The starting design was a nanobody (VHH) of 119 residues, set against a largely helical face of a bacterial carrier domain-containing protein. All structures and binding outcomes described here were computed, and none was measured.

Target sequence: MKHEQLVREFFARNAASSLPEGQDGLDVYYLDAGLIDSFGIVTMISDFESALGITFTAEDMQSYEFQTVGGLIGILDRLAASSAA

Starting nanobody: EVQLVESGGGVVQPGGSLRLSCAASGSISGANLTAWYRQAPGKQRELVALIISGIPFWSADSVKGRFTISRVNAKDTVYLQMNSLRPEDTALYYCYMAMRERGPFFAYWGQGTLVTVSS

A model of the two together, with the target as the first chain:
Amino acid sequence: MKHEQLVREFFARNAASSLPEGQDGLDVYYLDAGLIDSFGIVTMISDFESALGITFTAEDMQSYEFQTVGGLIGILDRLAASSAA
Amino acid sequence: EVQLVESGGGVVQPGGSLRLSCAASGSISGANLTAWYRQAPGKQRELVALIISGIPFWSADSVKGRFTISRVNAKDTVYLQMNSLRPEDTALYYCYMAMRERGPFFAYWGQGTLVTVSS
């Protein structure tokens, strides 16, 4: 999935440490793991919105999915599919 | 122009409580992300708690169960309720707010309010 690569590349550029490969990396709670802070979240939202032509809603940002690496991929997949339609 | 003003800091004994406020001095609308940070002398700044669009999103393990972040929409004020304070909570506390109305986020910082927990 190209959105997984997009998300992993974001964390590779911006995070304090690397993500595990595979599912273990997808299950990471990136704030709890200290990968990024509130600045990182703002950058992340801006980067993904620009790259995909999408807009996160308040509901998306409040969701459980928004807290994990894998959940982010799922949100992006959903938003990109809706925008393309 | 938006300015953030923190208040509520002070000196308190261990086990005590303080309530910090972060008030915006301008008109605020749209989605926002508000964080409390703290920085003790000689230490790196650390994120303490985060609220996204009025819903508490995250807090650091070191303060979980003791600090509660909240927002009163009618006043555009974010609070940090700090209970069971410990000497290691001594720091300059300041708020960060990222807001957007129709475009990219704009970020603002307060100047800070000092919390001292002395034993």

Residues are numbered sequentially along each chain, without an antibody numbering scheme. The binder's Y37, Y96 and W109 gathered around target F39, with Y37 also hydrogen bonding to target D37 and S38. Binder L33 and F105 covered a hydrophobic strip formed by target I41, V42 and I45. CDR2 lay across target L31, D32, M61, Q62, F66 and Q67, while R100 in CDR3 formed a salt bridge with target E49. Each variant was made from, and compared with, the best design so far, called the parent.

## Variant 1: A31W, Y96K

In the model, A31W with Y96K appeared to leave the nanobody worse at binding. Binder A31 had only grazed target M61, whereas Y96 had rested against target S38 and F39. The variant could not be placed reliably, but exchanging a ring for a charged chain beside F39 plausibly cost hydrophobic contact.

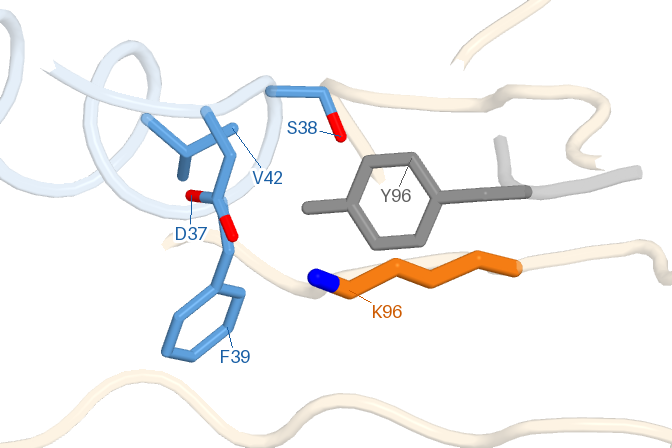
Y96K is shown near target D37, S38, F39 and V42, with the old side chain gray, the new one orange and target residues blue. Dashes in these pictures mark polar contacts in a single prediction; the description keeps to bonds found in a majority of the models.

## Variant 2: L33N, Y96T

Following L33N and Y96T, the nanobody was predicted to bind much less tightly. The original side chains had covered target I41, S38 and F39, and no dependable pose emerged without them. Polar asparagine and short threonine were probably poor partners for this mostly nonpolar surface.

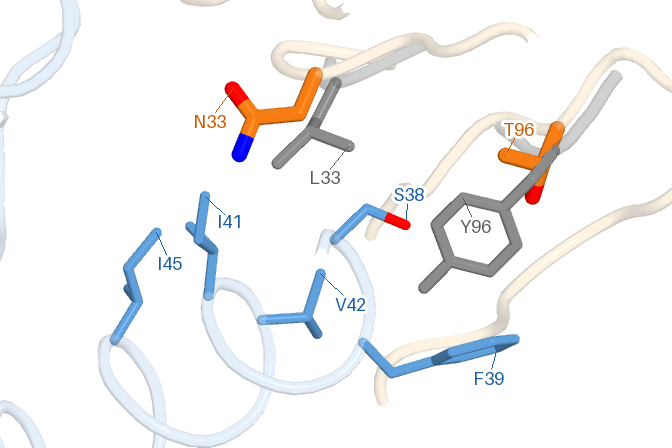
L33N and Y96T are overlaid on the parent's pose near target S38, F39 and I41.

## Variant 3: A35P, F105L

For predicted binding, A35P with F105L was detrimental. Binder A35 had lightly touched target S38, and F105 had lain against target V42 and I45. The new contacts were uncertain. Proline may have disturbed the binder's strand, or leucine may have covered the target helix less well.

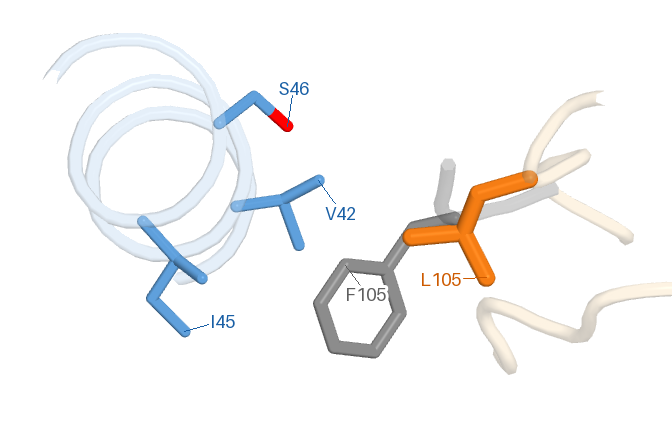
F105L is overlaid on the parent's pose near target V42, I45 and S46.

## Variant 4: A31Y, L33F, I52T, F57V

The set A31Y, L33F, I52T and F57V was computed to be strongly affinity-reducing. It added bulk in CDR1, near target I41 and M61, while shrinking CDR2 residues that had met target L31, M61, F66 and Q67. With no trustworthy pose, the cause remained unresolved.

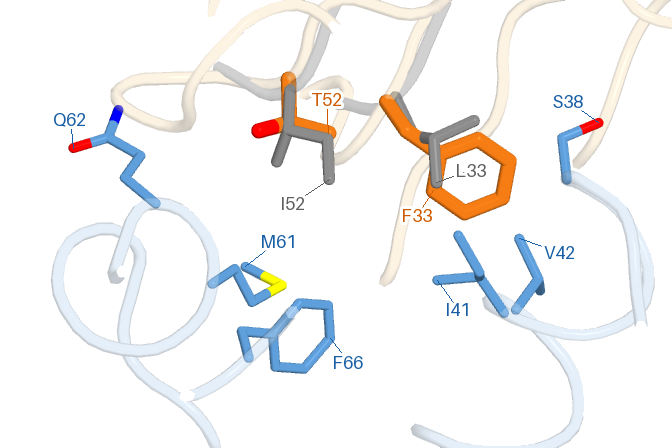
L33F and I52T are overlaid on the parent's pose near target I41, M61 and Q62.

## Variant 5: S53G, F57I

S53G and F57I rendered the modelled binder stickier toward the target. Binder F57 had contacted target L31, F66 and Q67; the smaller I57 kept Q67 and met Q62. Binder position 53 lost its backbone hydrogen bond to target Q62, but neighbouring I52 gained one and also settled against that residue. Glycine's flexibility and isoleucine's compact shape may together have let the loop refit around Q62. This variant became the parent.

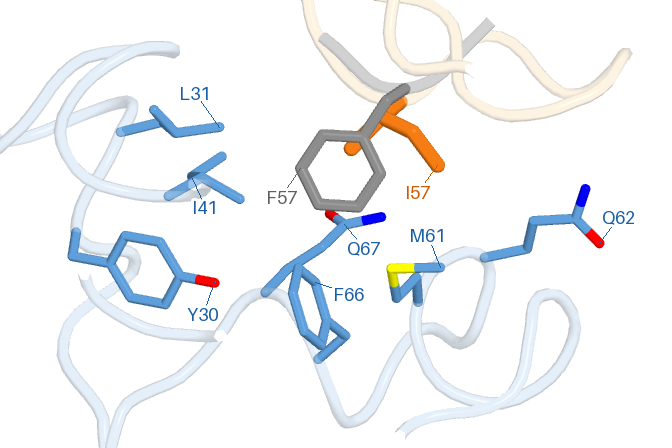
F57I is shown among target L31, Q62, F66 and Q67.

## Variant 6: G53P, R100K

The G53P, R100K mutant was classified by prediction as strongly affinity-reducing. Binder G53 had brushed target Q62, while R100 had paired with target E49 and hydrogen bonded to the backbone of target F56. No reliable pose remained. Lysine keeps the charge but lacks arginine's broad hydrogen-bonding group, and proline may have strained the CDR2 turn.

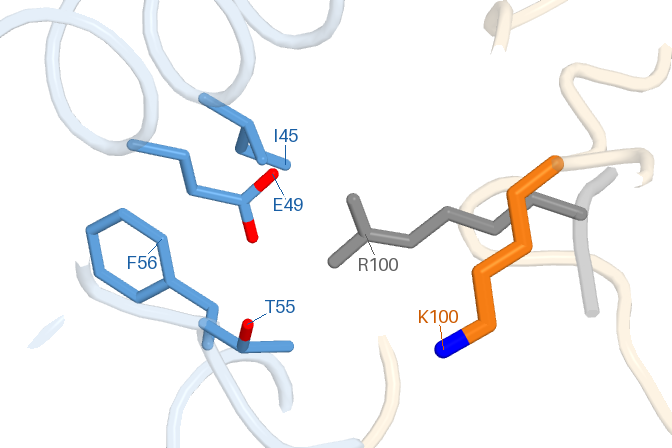
R100K is overlaid on the parent's pose near target E49, T55 and F56.

## Variant 7: L50F, I57H

L50F with I57H appeared to weaken binding in the model. Both new rings reached target L31, but H57 lacked isoleucine's contact with target Q62. Despite gains elsewhere, binder I52 also let go of Q62, and Y37 lost its hydrogen bond to target D37. The added bulk may have unsettled CDR2.

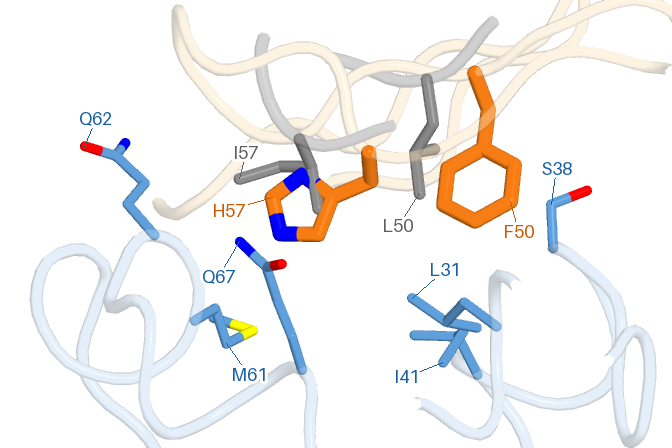
I57H and L50F are shown with target L31, Q62 and Q67.

## Variant 8: I55L, R100M

After I55L and R100M, much looser binding was expected. Binder I55 had leaned on target Q62, and leucine was a conservative replacement. Methionine, however, could supply neither arginine's salt bridge to target E49 nor its hydrogen bond to target F56. That seemed the likelier cause, although the variant's position was uncertain.

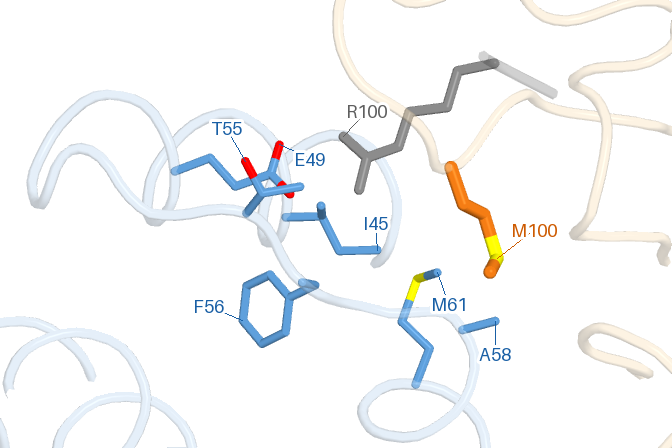
R100M is overlaid on the parent's pose near target I45, E49 and F56.

## Variant 9: I52E, I57L

I52E with I57L was highly detrimental to computed binding. The two isoleucines had spanned target M61, Q62 and Q67, and their replacements gave no convincing pose. Glutamate would have put a charge against the methionine, where shedding its water was probably costly.

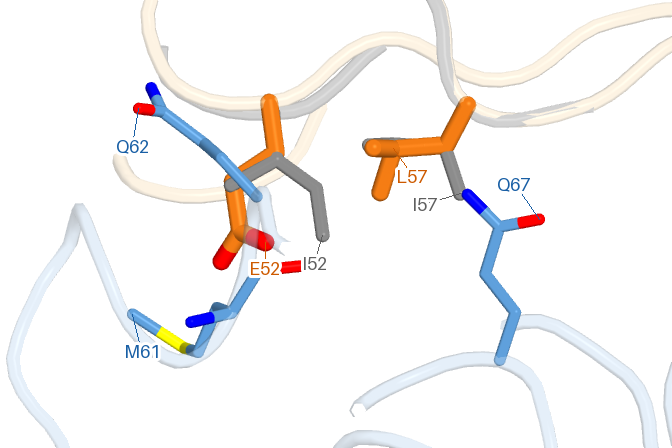
I52E and I57L are overlaid on the parent's pose near target M61, Q62 and Q67.

## Variant 10: G30N, I55R, Y96W, A107E

Together, G30N, I55R, Y96W and A107E were predicted to be strongly affinity-enhancing. Binder W96 kept tyrosine's contacts with target S38 and F39 and extended to V42. E107 lay against target F39, where alanine had made no lasting contact. Binder R55 still met target Q62, and N30 now skimmed target A58 and Q62.

Elsewhere, binder Y37 regained contact with target F39 and K64 formed a salt bridge with target D32, although the hydrogen bonds from Y37 to target D37 and from I52 to target Q62 disappeared. Fuller burial of F39 and V42 offered a plausible explanation, but no mutation was tested alone. All four were carried forward in the new parent.

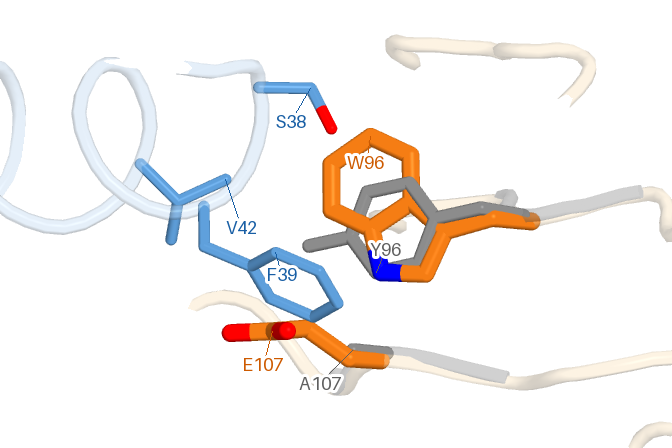
Y96W and A107E are shown with target S38, F39 and V42.

## Variant 11: I52V, R55F, F105H, E107A

I52V, R55F, F105H and E107A made the binder less sticky in the prediction. Binder F55 added contact with target A58, and A107 still reached target F39. However, V52 lost target Q62, and H105 no longer held target V42 and I45. Uncovering that hydrophobic pair may have outweighed the gains.

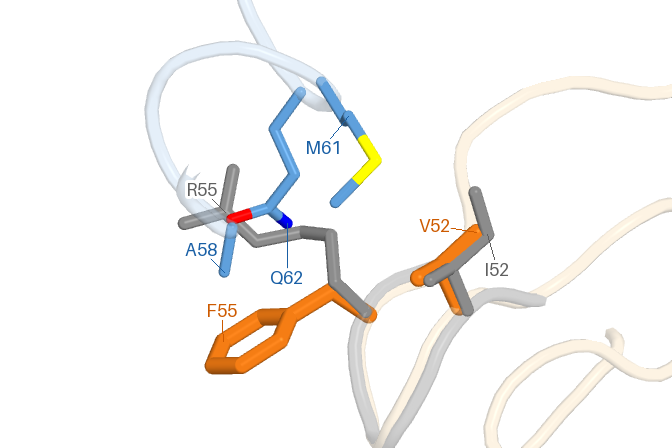
R55F and I52V are shown near target A58, M61 and Q62, with the parent laid onto the variant's pose.

## Variant 12: N30W, R55S, W96G, E107W

The mutant carrying N30W, R55S, W96G and E107W was classed as having far lower predicted affinity. Binder S55 retained target Q62, but W30 and G96 made no stable contact. W107 took over target S38, F39 and V42, the very residues W96 had covered. Reaching them from another position was apparently no substitute, perhaps because glycine left a cavity or loosened the strand.

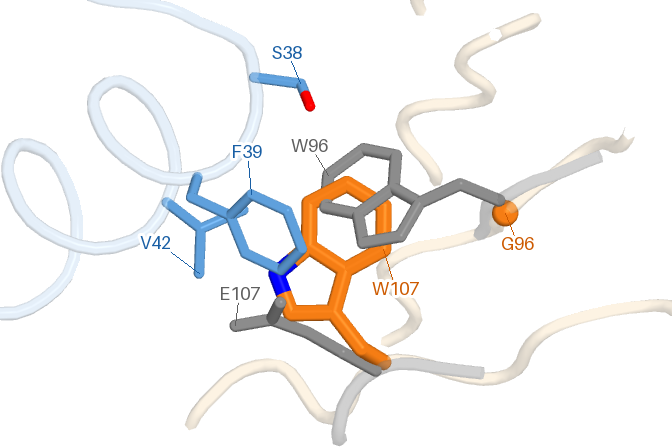
E107W and W96G are shown with target S38, F39 and V42.

## Variant 13: N30Y, A31W, I57L, E107W

In the model, N30Y, A31W, I57L and E107W left the nanobody a poorer binder. Binder W31 pressed against target A58 and M61, W107 added target V42, and L57 traded target Q62 for L31. Y30 made no steady contact, and binder Y37 slipped off target F39. With gains alongside losses, the contacts did not clearly explain the decline.

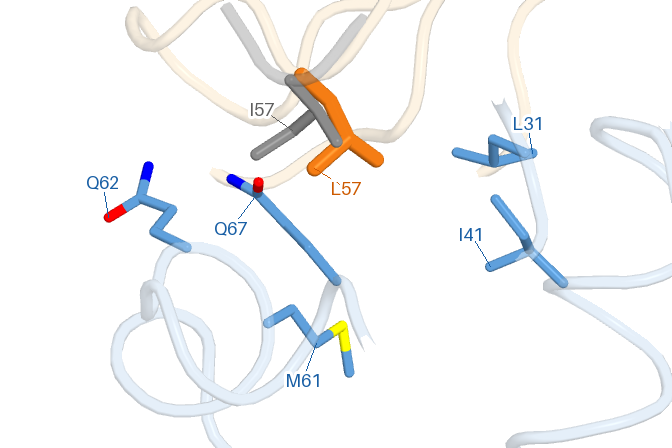
I57L is shown with target L31, Q62 and Q67.

## Variant 14: N30S, L50I, G54D, I57D

Following N30S, L50I, G54D and I57D, the nanobody was expected to bind less tightly. Binder I50 moved against target S38, and D57 replaced isoleucine's packing with a hydrogen bond to target Q67. Meanwhile binder I52 lost target Q62, and K64 lost its salt bridge to target D32. The added negative charges may have suited this acidic target poorly.

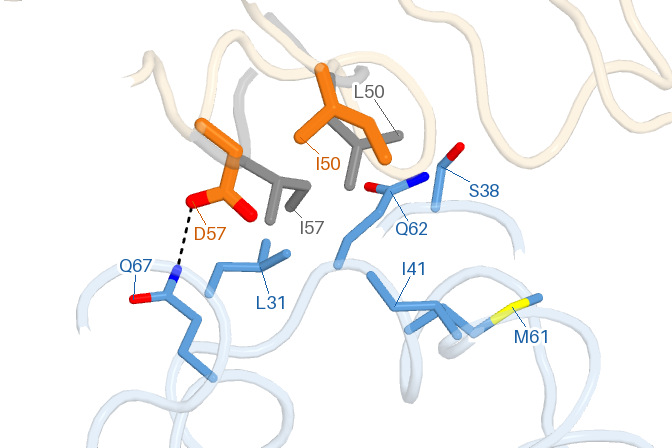
I57D and L50I are shown with target S38, Q62 and Q67.

## Variant 15: A31P, I57H

For modelled binding, A31P with I57H was severely detrimental. Binder P31 sat closer to target A58 and M61 than alanine had, but H57 held neither target Q62 nor Q67, and I52 shifted from target Q62 to F66. A weaker CDR2 grip was one likely factor; proline may also have distorted CDR1.

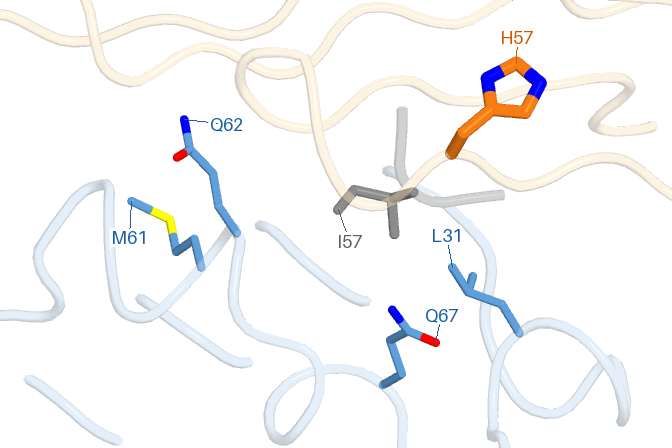
I57H is shown with target L31, M61, Q62 and Q67.

## Variant 16: A31L, L33F, R55L, F105L

The combination A31L, L33F, R55L and F105L was computed to be affinity-reducing. The leucines at binder positions 55 and 105 kept their predecessors' partners, and that at 31 engaged target A58 and M61. Binder F33 left target I41 for I45 and M61, I57 lost target Q62, and the salt bridge to target D32 broke. A bulkier CDR1 may have shifted the binder.

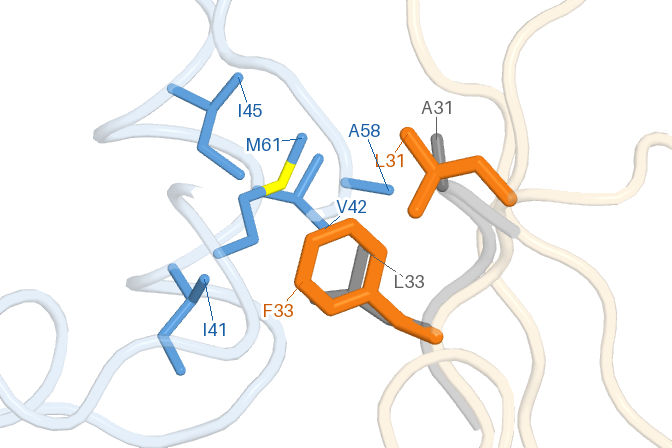
L33F and A31L are shown with target I41, I45, A58 and M61.

## Variant 17: I52F, R55I, W96D, F105W

I52F, R55I, W96D and F105W rendered the modelled binder far less sticky. Binder F52 gained contact with target A58 and a backbone hydrogen bond to Q62, while I55 and W105 kept the existing partners. D96 hydrogen bonded to target S38 but abandoned F39 and V42. That loss, with binder D61 approaching the like-charged target D32, probably outweighed a new salt bridge from binder R45 to target D37.

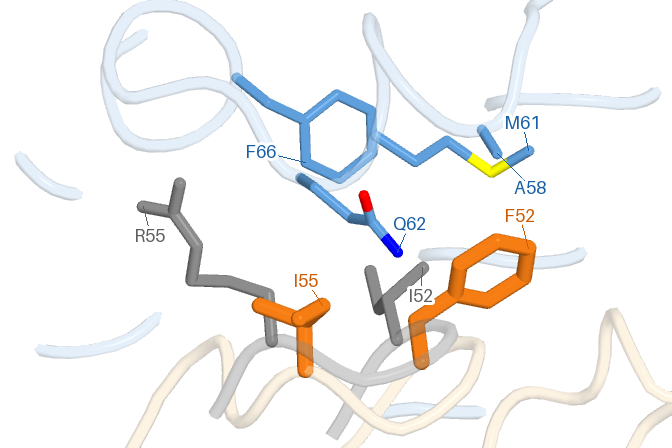
I52F and R55I are shown with target A58, M61, Q62 and F66.

## Variant 18: I57L, F105N

The I57L, F105N mutant fell into the strongly affinity-reducing class by prediction. Binder L57 exchanged target Q62 for F66, and I52 recovered its backbone hydrogen bond to Q62. N105 merely grazed target V42, whereas phenylalanine had covered V42 and I45. A small polar side chain probably left this patch too exposed.

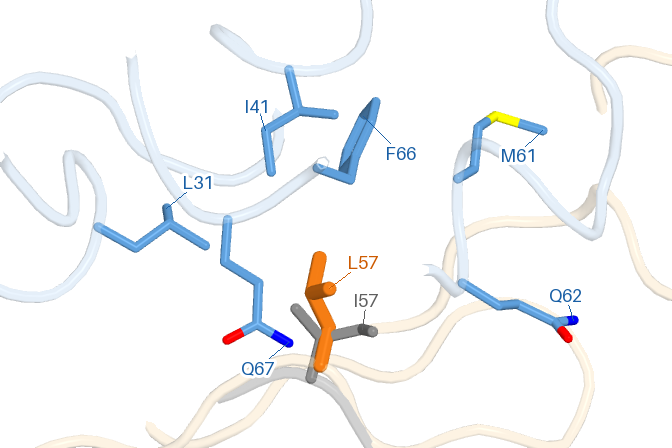
I57L is shown with target Q62, F66 and Q67.

## The final design

Variant 10 was the best overall, with a confidently modelled interface and far better predicted binding than the start. It carried S53G and F57I, followed by G30N, I55R, Y96W and A107E.

Final nanobody: EVQLVESGGGVVQPGGSLRLSCAASGSISNANLTAWYRQAPGKQRELVALIIGGRPIWSADSVKGRFTISRVNAKDTVYLQMNSLRPEDTALYYCWMAMRERGPFFEYWGQGTLVTVSS

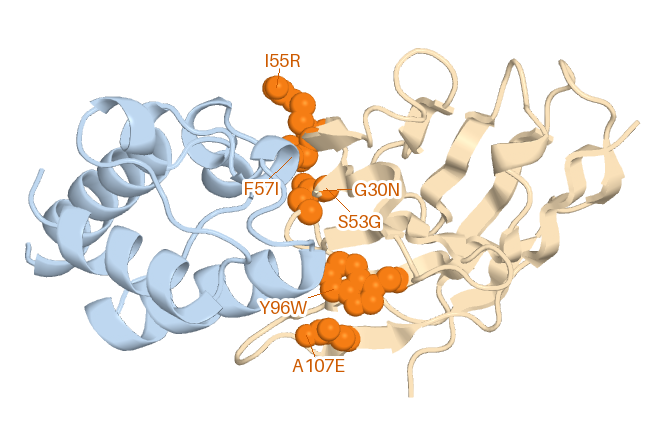
The final complex is shown with the target pale blue, the binder pale orange and the side chains that differ from the start as orange spheres.

## What the target favoured

Because mutations always came in groups, preferences at single positions remained inferences. The predictions chiefly favoured aromatic cover for target F39, V42 and I45: tryptophan at binder position 96 and phenylalanine at 105, supported by Y37, E107 and W109. Every variant with a small or charged residue at 96, or any replacement of F105, fared worse.

Around target M61, Q62 and Q67, they favoured isoleucine at binder positions 52 and 57, with glycine at 53. Position 55 reached Q62 with every side chain that could be modelled there. Leucine at binder position 33 suited target I41. At the edges, binder R100 and K64 complemented target E49 and D32, and W58 also hydrogen bonded to D32.

The predictions argued against replacing R100, adding acidic residues to CDR2, introducing proline into CDR1 or CDR2, and enlarging binder positions 31 or 33. New contacts often appeared in weaker variants, so the favoured design was one that extended its cover of the hydrophobic helix while keeping its CDR2 packing and salt bridges.